A binder for the DUF559 domain-containing protein from Candidatus Taylorbacteria faced a problem of mixed chemistry. The largely helical site set leucine, methionine and valine side chains among arginines, lysines and glutamates, so nonpolar surface had to be covered right beside charged groups.

Target sequence: MHSRLPYNKKLTQRARAMRTVSTLSEVLLWNQLKKKKLNGLQFYRQFPIHNYIVDFYCKEIKLAIEIDGAIHQTTRKEDTFRQREIESLGVSFLRFRTSEVEKDIGSVLIRIKNFSS

Starting binder, a 68-residue helical miniprotein: MKEERLEALIARYRRFQAEMDEFIERFEEEGLDGEEVAETFDRFERIIANFARAMMAVLDEDDEEEAQ

In silico complex, binder last:
């Protein structure tokens, strides 16, 4: 951990954000899910559930999938509440980090397939 | 083909990520600051946005034709 060098805090925050952007992860995963390519299941991108939007959703098995970037502590409670609210509607939830999707998408797909069996 | 175009975009983005990661590591290790660093980060952010748009446009081409 760096001590208090004369770092620009805003530049440090920008560097962190650029490293945790989920753009590639969303592209990679959607490319595997689109057109029923995974076990014939129909997934949708950016699907509305209640007052929220989830990254991917399959109606047939009521499964929501989310890709998480870096999370500030102040958003953790809100994420927990959101997930519980969605789950109360009978929706199951799988969460993956961007690094899992970008570096080992095979294991991500196995976990999704295992849920649907 | 669309899959080949997407794969090429992904490969270019991964090379950019490696370049960006190398610069950010140097930024963190050497305590870099100043307008030149901010301008480099501006460029990285634009590149990220441009790749995001390009890759999703390729994917959405299939969805648009199916929806029509």
């Amino acid at each position: 951990m760096h001590s208090r060098l004369p770092y620009n805090k805003k530049l440090t925050q920008r560097a962190r954000a650029m490293r945790t952007v989920s753009t590639l992860s969303e592209v990679l995963l959607w490319n595997q899910l689109k057109k029923k390519k995974l076990n014939g299941l129909q997934f949708y991108r950016q699907f509305p559930i209640h007052n929220y939007i989830v990254d991917f959703y399959c109606k047939e098995i009521k499964l929501a999938i989310e890709i998480d970037g870096a999370i500030h502590q102040t958003t953790r409670k809100e994420d927990t509440f959101r997930q519980r609210e969605i789950e109360s509607l009978g929706v199951s939830f799988l969460r993956f980090r961007t690094s899992e999707v970008e570096k080992d998408i095979g294991s991500v797909l196995i976990r999704i397939k295992n849920f649907s069996s | 083909m669309k899959e080949e175009r997407l794969e090429a975009l992904i490969a270019r983005y991964r090379r950019f990520q490696a370049e960006m990661d190398e610069f950010i590591e140097r930024f963190e290790e050497e305590g870099l600051d100043g307008e030149e660093v901010a301008e480099t980060f501006d460029r990285f952010e634009r590149i990220i946005a441009n790749f995001a748009r390009a890759m999703m446009a390729v994917l959405d081409e299939d969805d648009e034709e199916e929806a029509q």

All structures and effects described here were computed, and none was measured in an assay. Each variant was compared with its parent, the best design up to that point. Substitutions always refer to the binder.

## Variant 1

Lys2Arg had no appreciable predicted effect. Neither side chain, at the start of the binder's first helix, made a lasting contact with the target. The starting design remained the parent.

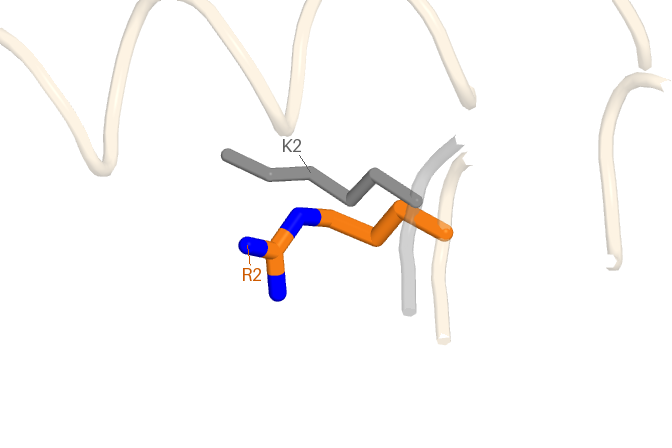
Lys2Arg, with no target residue near enough to draw; in the close-ups, old side chains are gray, new ones orange and target residues blue. The close-ups each come from a single predicted structure, whose polar contacts are dashed; the description keeps to bonds found in a majority of the models.

## Variant 2

Glu25Pro/Val37Asn/Phe44Asn/Glu45Ala was predicted to be severely damaging, and the binder could not be placed reliably. In the parent's second helix, Val37 had rested against target Leu11, Phe44 and Glu45 had covered target Met18, and Glu45 had also paired with target Arg14. Losing these interactions could explain the result, as could a proline in the first helix, where Glu25 had only grazed target Arg19. The variant was discarded.

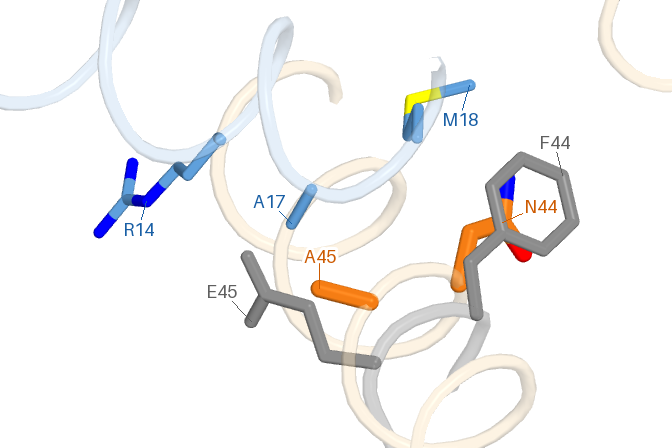
Glu45Ala and Phe44Asn beside target Arg14, Ala17 and Met18.

## Variant 3

Arg14Met/Ile24Glu/Glu45Tyr/Asp63Leu was expected to reduce affinity sharply and was also dropped. No dependable binding geometry emerged. Binder Ile24 had nestled among target Ala15, Met18 and Arg19, a partly nonpolar setting where burying a carboxylate would probably be costly. The variant also gave up the Glu45 salt bridge and binder Arg14, which had touched target Leu24 and hydrogen-bonded to the backbone of target Glu102. Asp63 had been peripheral. The individual contributions could not be separated.

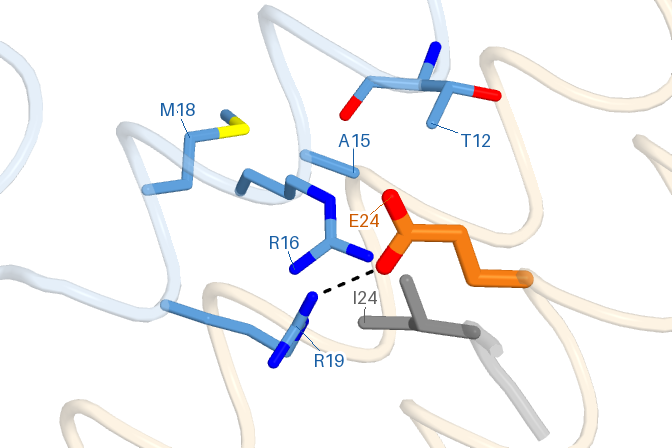
Ile24Glu with target Thr12, Ala15, Arg16, Met18 and Arg19.

## Variant 4

For Gly31Ala/Leu59Phe, the predicted effect was strongly negative. Leu59, late in the second helix, had reached target Val27, Trp30, Asn31 and Lys34, whereas phenylalanine retained only Val27. Binder Arg14 and Phe27 also lost contact with target Leu24 and Ala15, respectively. A poorly fitting ring may have shifted the binder, although an effect of the loop substitution at 31, which made no steady contact, could not be excluded. The parent was kept.

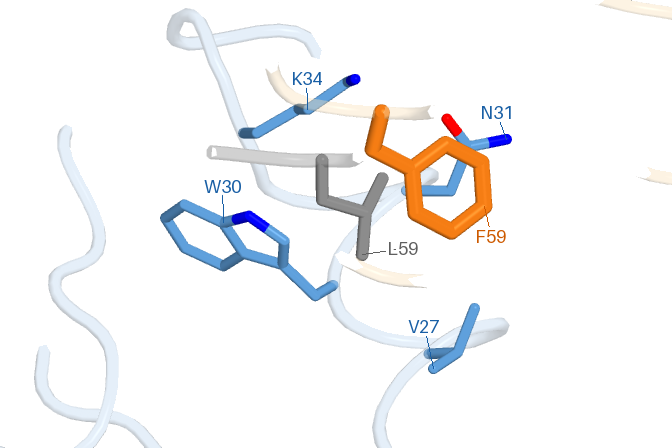
Leu59Phe near target Val27, Trp30, Asn31 and Lys34.

## Variant 5

Ala38Val/Leu59Ala was predicted to be tolerated, without displacing the parent. Valine, in the second helix, turned a marginal contact with target Leu11 into real packing. Ala59 gave up the leucine's packing but made a backbone hydrogen bond with target Lys34, and binder Asp60 gained a hydrogen bond to target Trp30. Gains and losses may have cancelled.

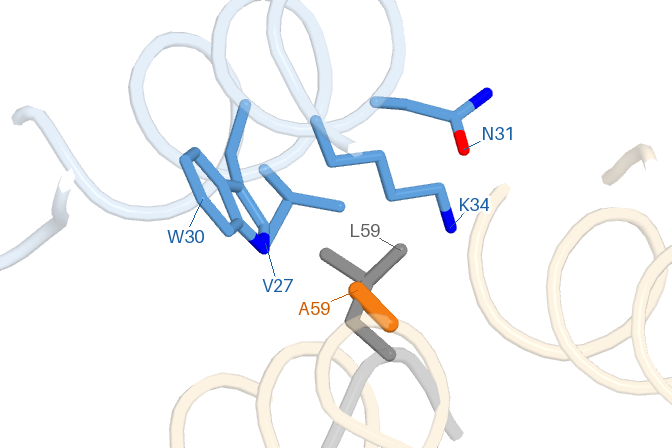
Leu59Ala with target Val27, Trp30, Asn31 and Lys34.

## Variant 6

Predicted affinity fell with Asp42Asn/Ala52Ile, and the pair was not retained. In the second helix, the salt bridge from Asp42 to target Arg14 became a neutral hydrogen bond. Ile52 lay against target Thr23, which alanine had scarcely reached, while binder Lys2 came near the like charge of target Lys34. The lost ion pair was a plausible cause, but it was not tested alone.

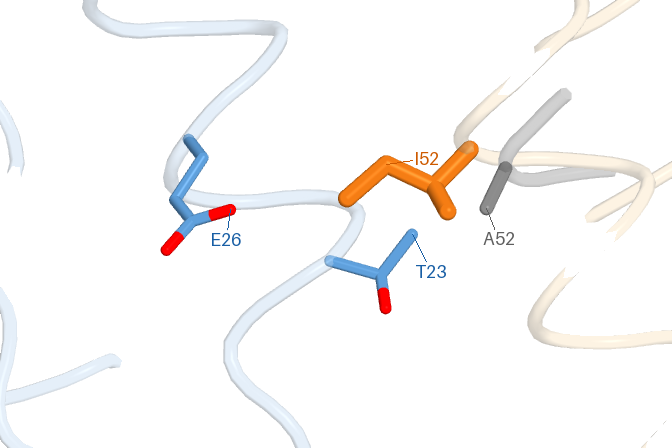
Ala52Ile beside target Thr23 and Glu26.

## Variant 7

Phe27Leu/Phe41Tyr was predicted to destabilize the complex greatly, leaving the binder's position uncertain. The two rings, one from each long helix, had shared target Leu11 and Ala15; Phe27 also met Thr12, and Phe41 met Arg14 and Met18. Leucine may have underfilled this patch, or the tyrosine hydroxyl may have been buried without a partner. Both phenylalanines were kept.

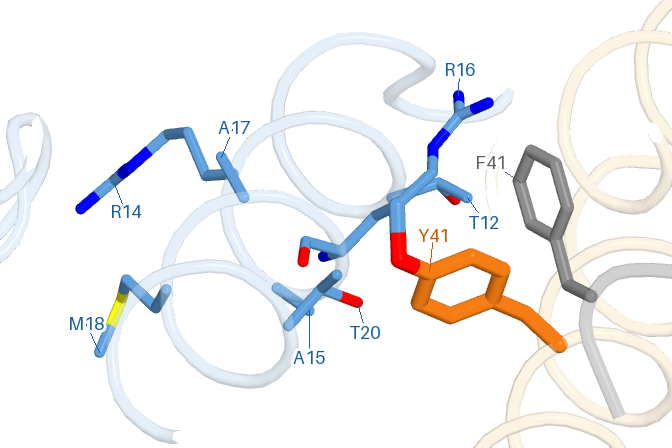
Phe41Tyr with nearby target residues, including Arg14, Ala15 and Met18.

## Variant 8

Arg14Trp/Phe27Tyr had a large negative predicted effect and was set aside. Tryptophan leaned on target Glu102 but lacked the arginine's backbone hydrogen bond and its contact with target Leu24. Tyr27 held target Leu11 while losing Thr12 and Ala15. Both larger side chains thus appeared to fit less well, although either could have dominated.

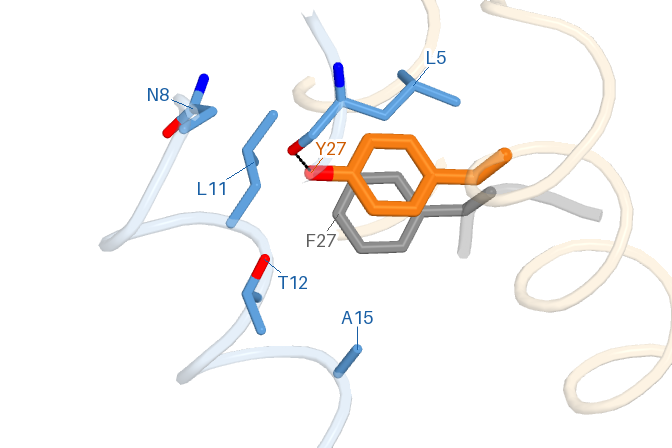
Phe27Tyr among target Leu5, Asn8, Leu11, Thr12 and Ala15.

## Variant 9

Gly31Trp left predicted affinity essentially unchanged, so the parent stood. From the binder's loop, tryptophan reached target Leu5, where glycine had offered nothing, but this peripheral contact apparently added little. Room for so large a residue suggested that Phe59 had been the likelier liability in variant 4.

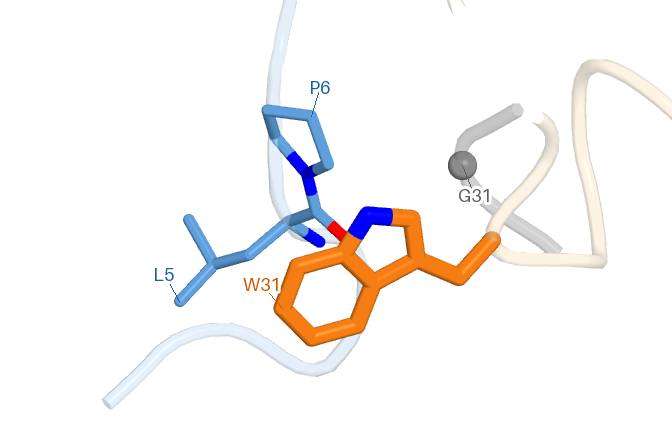
Gly31Trp near target Leu5 and Pro6, with the old binder superimposed on the new pose.

## Variant 10

Ala52Lys was expected to enhance affinity, and this variant became the parent. Where alanine had only brushed target Thr23, lysine lay along it and formed a salt bridge with target Glu26. A long aliphatic stem ending in a positive charge suited this pair of neighbours, and the benefit apparently outweighed the proximity of target Arg45.

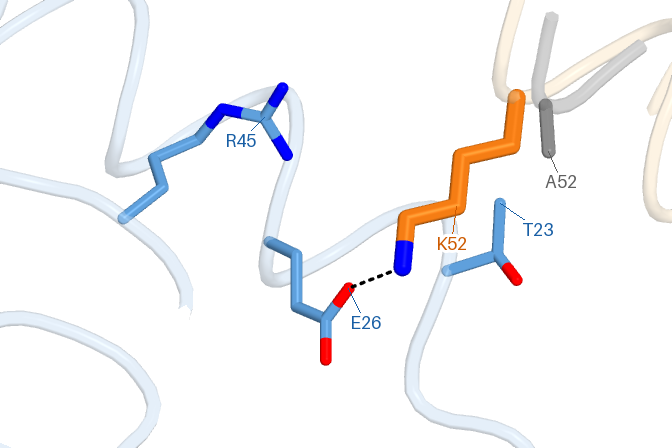
Ala52Lys with target Thr23, Glu26 and Arg45.

## Variant 11

With Met55Pro, predicted affinity fell steeply, and methionine was retained. Proline still touched target Val27. Binder Ala38, Ile48 and Phe51 even gained contacts, while binder Tyr13 lost target Thr23. These shifts did not account for so large a loss; more probably proline, which cannot donate a backbone hydrogen bond, distorted the second helix.

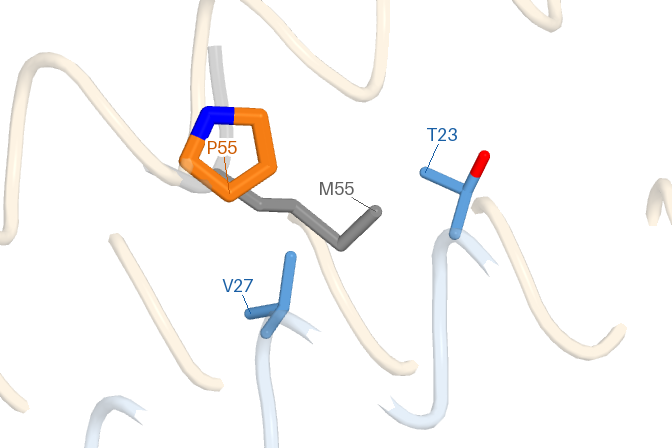
Met55Pro beside target Thr23 and Val27.

## Variant 12

Lys52Asn was predicted to be damaging, so lysine stayed. Asparagine preserved the contact with target Thr23 and avoided the like charge of target Arg45, but lost the salt bridge to target Glu26. Added packing between binder Ile48 and target Val21 did not compensate. This single substitution suggested that the ion pair was the main asset at position 52.

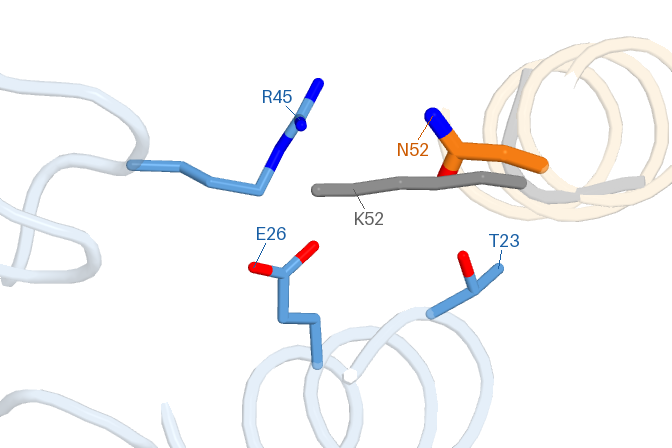
Lys52Asn with target Thr23, Glu26 and Arg45.

## Variant 13

The predicted effect of Asp21Asn/Leu59Ala was neutral, and neither substitution was adopted here. In this parent, Asp21 in the first helix only skimmed target Arg19, as did asparagine. Ala59 kept just faint contact with target Trp30 and Lys34, while binder Leu6 and Ile48 picked up target Asn31 and Val21, respectively. As in variant 5, the leucine appeared dispensable despite its extensive packing.

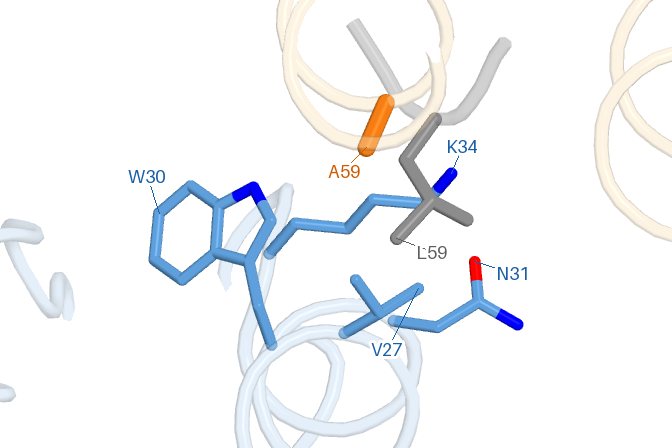
Leu59Ala next to target Val27, Trp30, Asn31 and Lys34.

## Variant 14

Gln17Arg/Phe51His was predicted to stabilize the complex, and both substitutions passed into the new parent. Gln17, in the first helix, had lacked a steady partner, whereas the longer, cationic arginine formed a salt bridge with target Glu102. Position 51 made no persistent contact before or after. The new ion pair was therefore the likelier source of the gain, though it was not isolated.

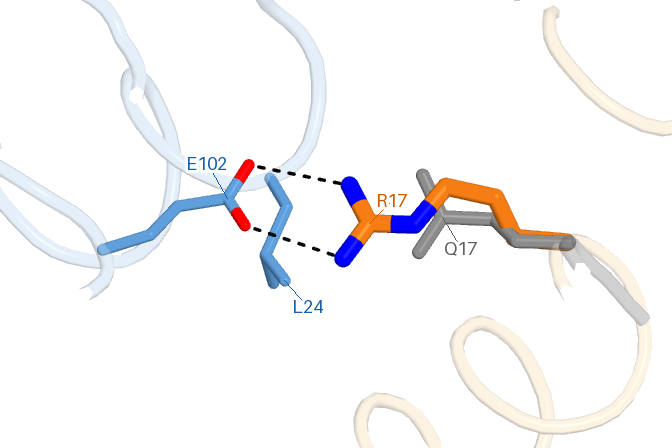
Gln17Arg with target Leu24 and Glu102.

## Variant 15

Predicted affinity rose with Asp21Asn/Glu25Asp/Ala38Glu/His51Phe, which became the parent. Asp21 had formed a salt bridge to target Arg19 in the preceding design; that role now passed one helical turn along to Asp25, where glutamate had made no steady contact. Glu38 settled against target Leu11, presumably through its methylene groups, and the restored Phe51 remained unengaged. Binder Ile48 and Met56 gained contacts with target Val21 and Trp30, respectively. Fuller packing with preserved charge pairing may have helped, but no single substitution could be credited.

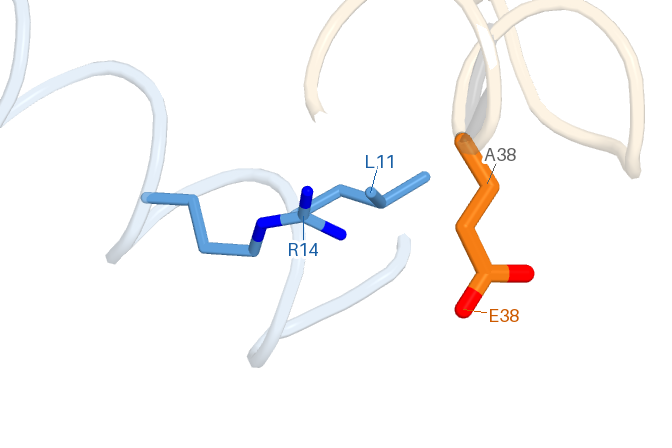
Ala38Glu beside target Leu11 and Arg14.

## Variant 16

Lys2Arg, on this parent, was predicted to be tolerated without benefit and was not kept. Lys2 had lain near target Lys34 and Lys35, whereas arginine made no lasting contact. Relieving that like-charge approach seemed to matter little, perhaps because the helix end was exposed to solvent.

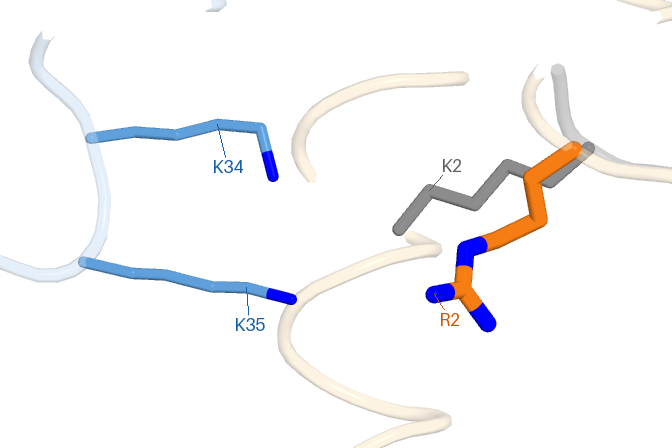
Lys2Arg near target Lys34 and Lys35.

## The design and its site

The best design overall was variant 15, which differed from the start by Gln17Arg/Asp21Asn/Glu25Asp/Ala38Glu/Ala52Lys. Its predicted binding was far better than that of the starting binder, and its interface was modelled with confidence.

Final sequence: MKEERLEALIARYRRFRAEMNEFIDRFEEEGLDGEEVEETFDRFERIIANFKRAMMAVLDEDDEEEAQ

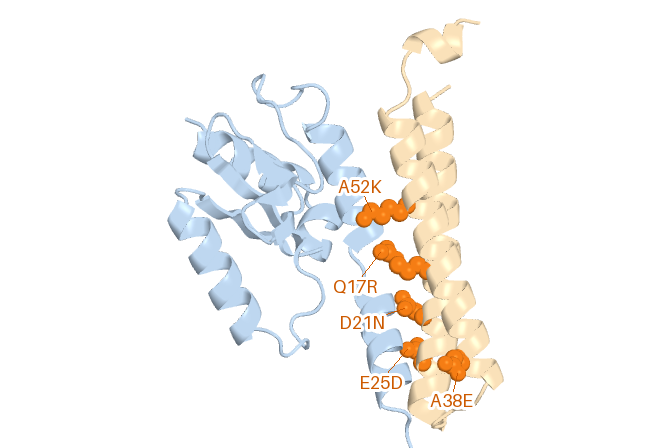
The final complex, with the target pale blue, the binder pale orange and side chains that differ from the start shown as orange spheres.

The predictions favored a nonpolar core, with binder Ile24, Phe27, Val37, Phe41, Phe44 and Ile48 covering target Leu11, Ala15, Met18 and Val21. Binder Ile10, Tyr13 and Arg14 enclosed target Leu24, while Met55 and Met56 covered target Val27. Most of these assignments rested on modelled contacts or combined substitutions.

Around that core, the predictions favored complementary charges: binder Asp42 and Glu45 facing target Arg14, binder Asp25 and Glu28 facing target Arg19, binder Arg17 reaching target Glu102 and, best supported, binder Lys52 pairing with target Glu26. Positions 2, 31 and 38 accepted varied side chains, and position 59 accommodated leucine or alanine. The predictions disfavored helical proline and loss of the charge at 52. They also disfavored combinations that put polar groups into the core, replaced Phe27 or Phe41, removed an acid facing target Arg14, or placed bulky rings at binder positions 14 or 59.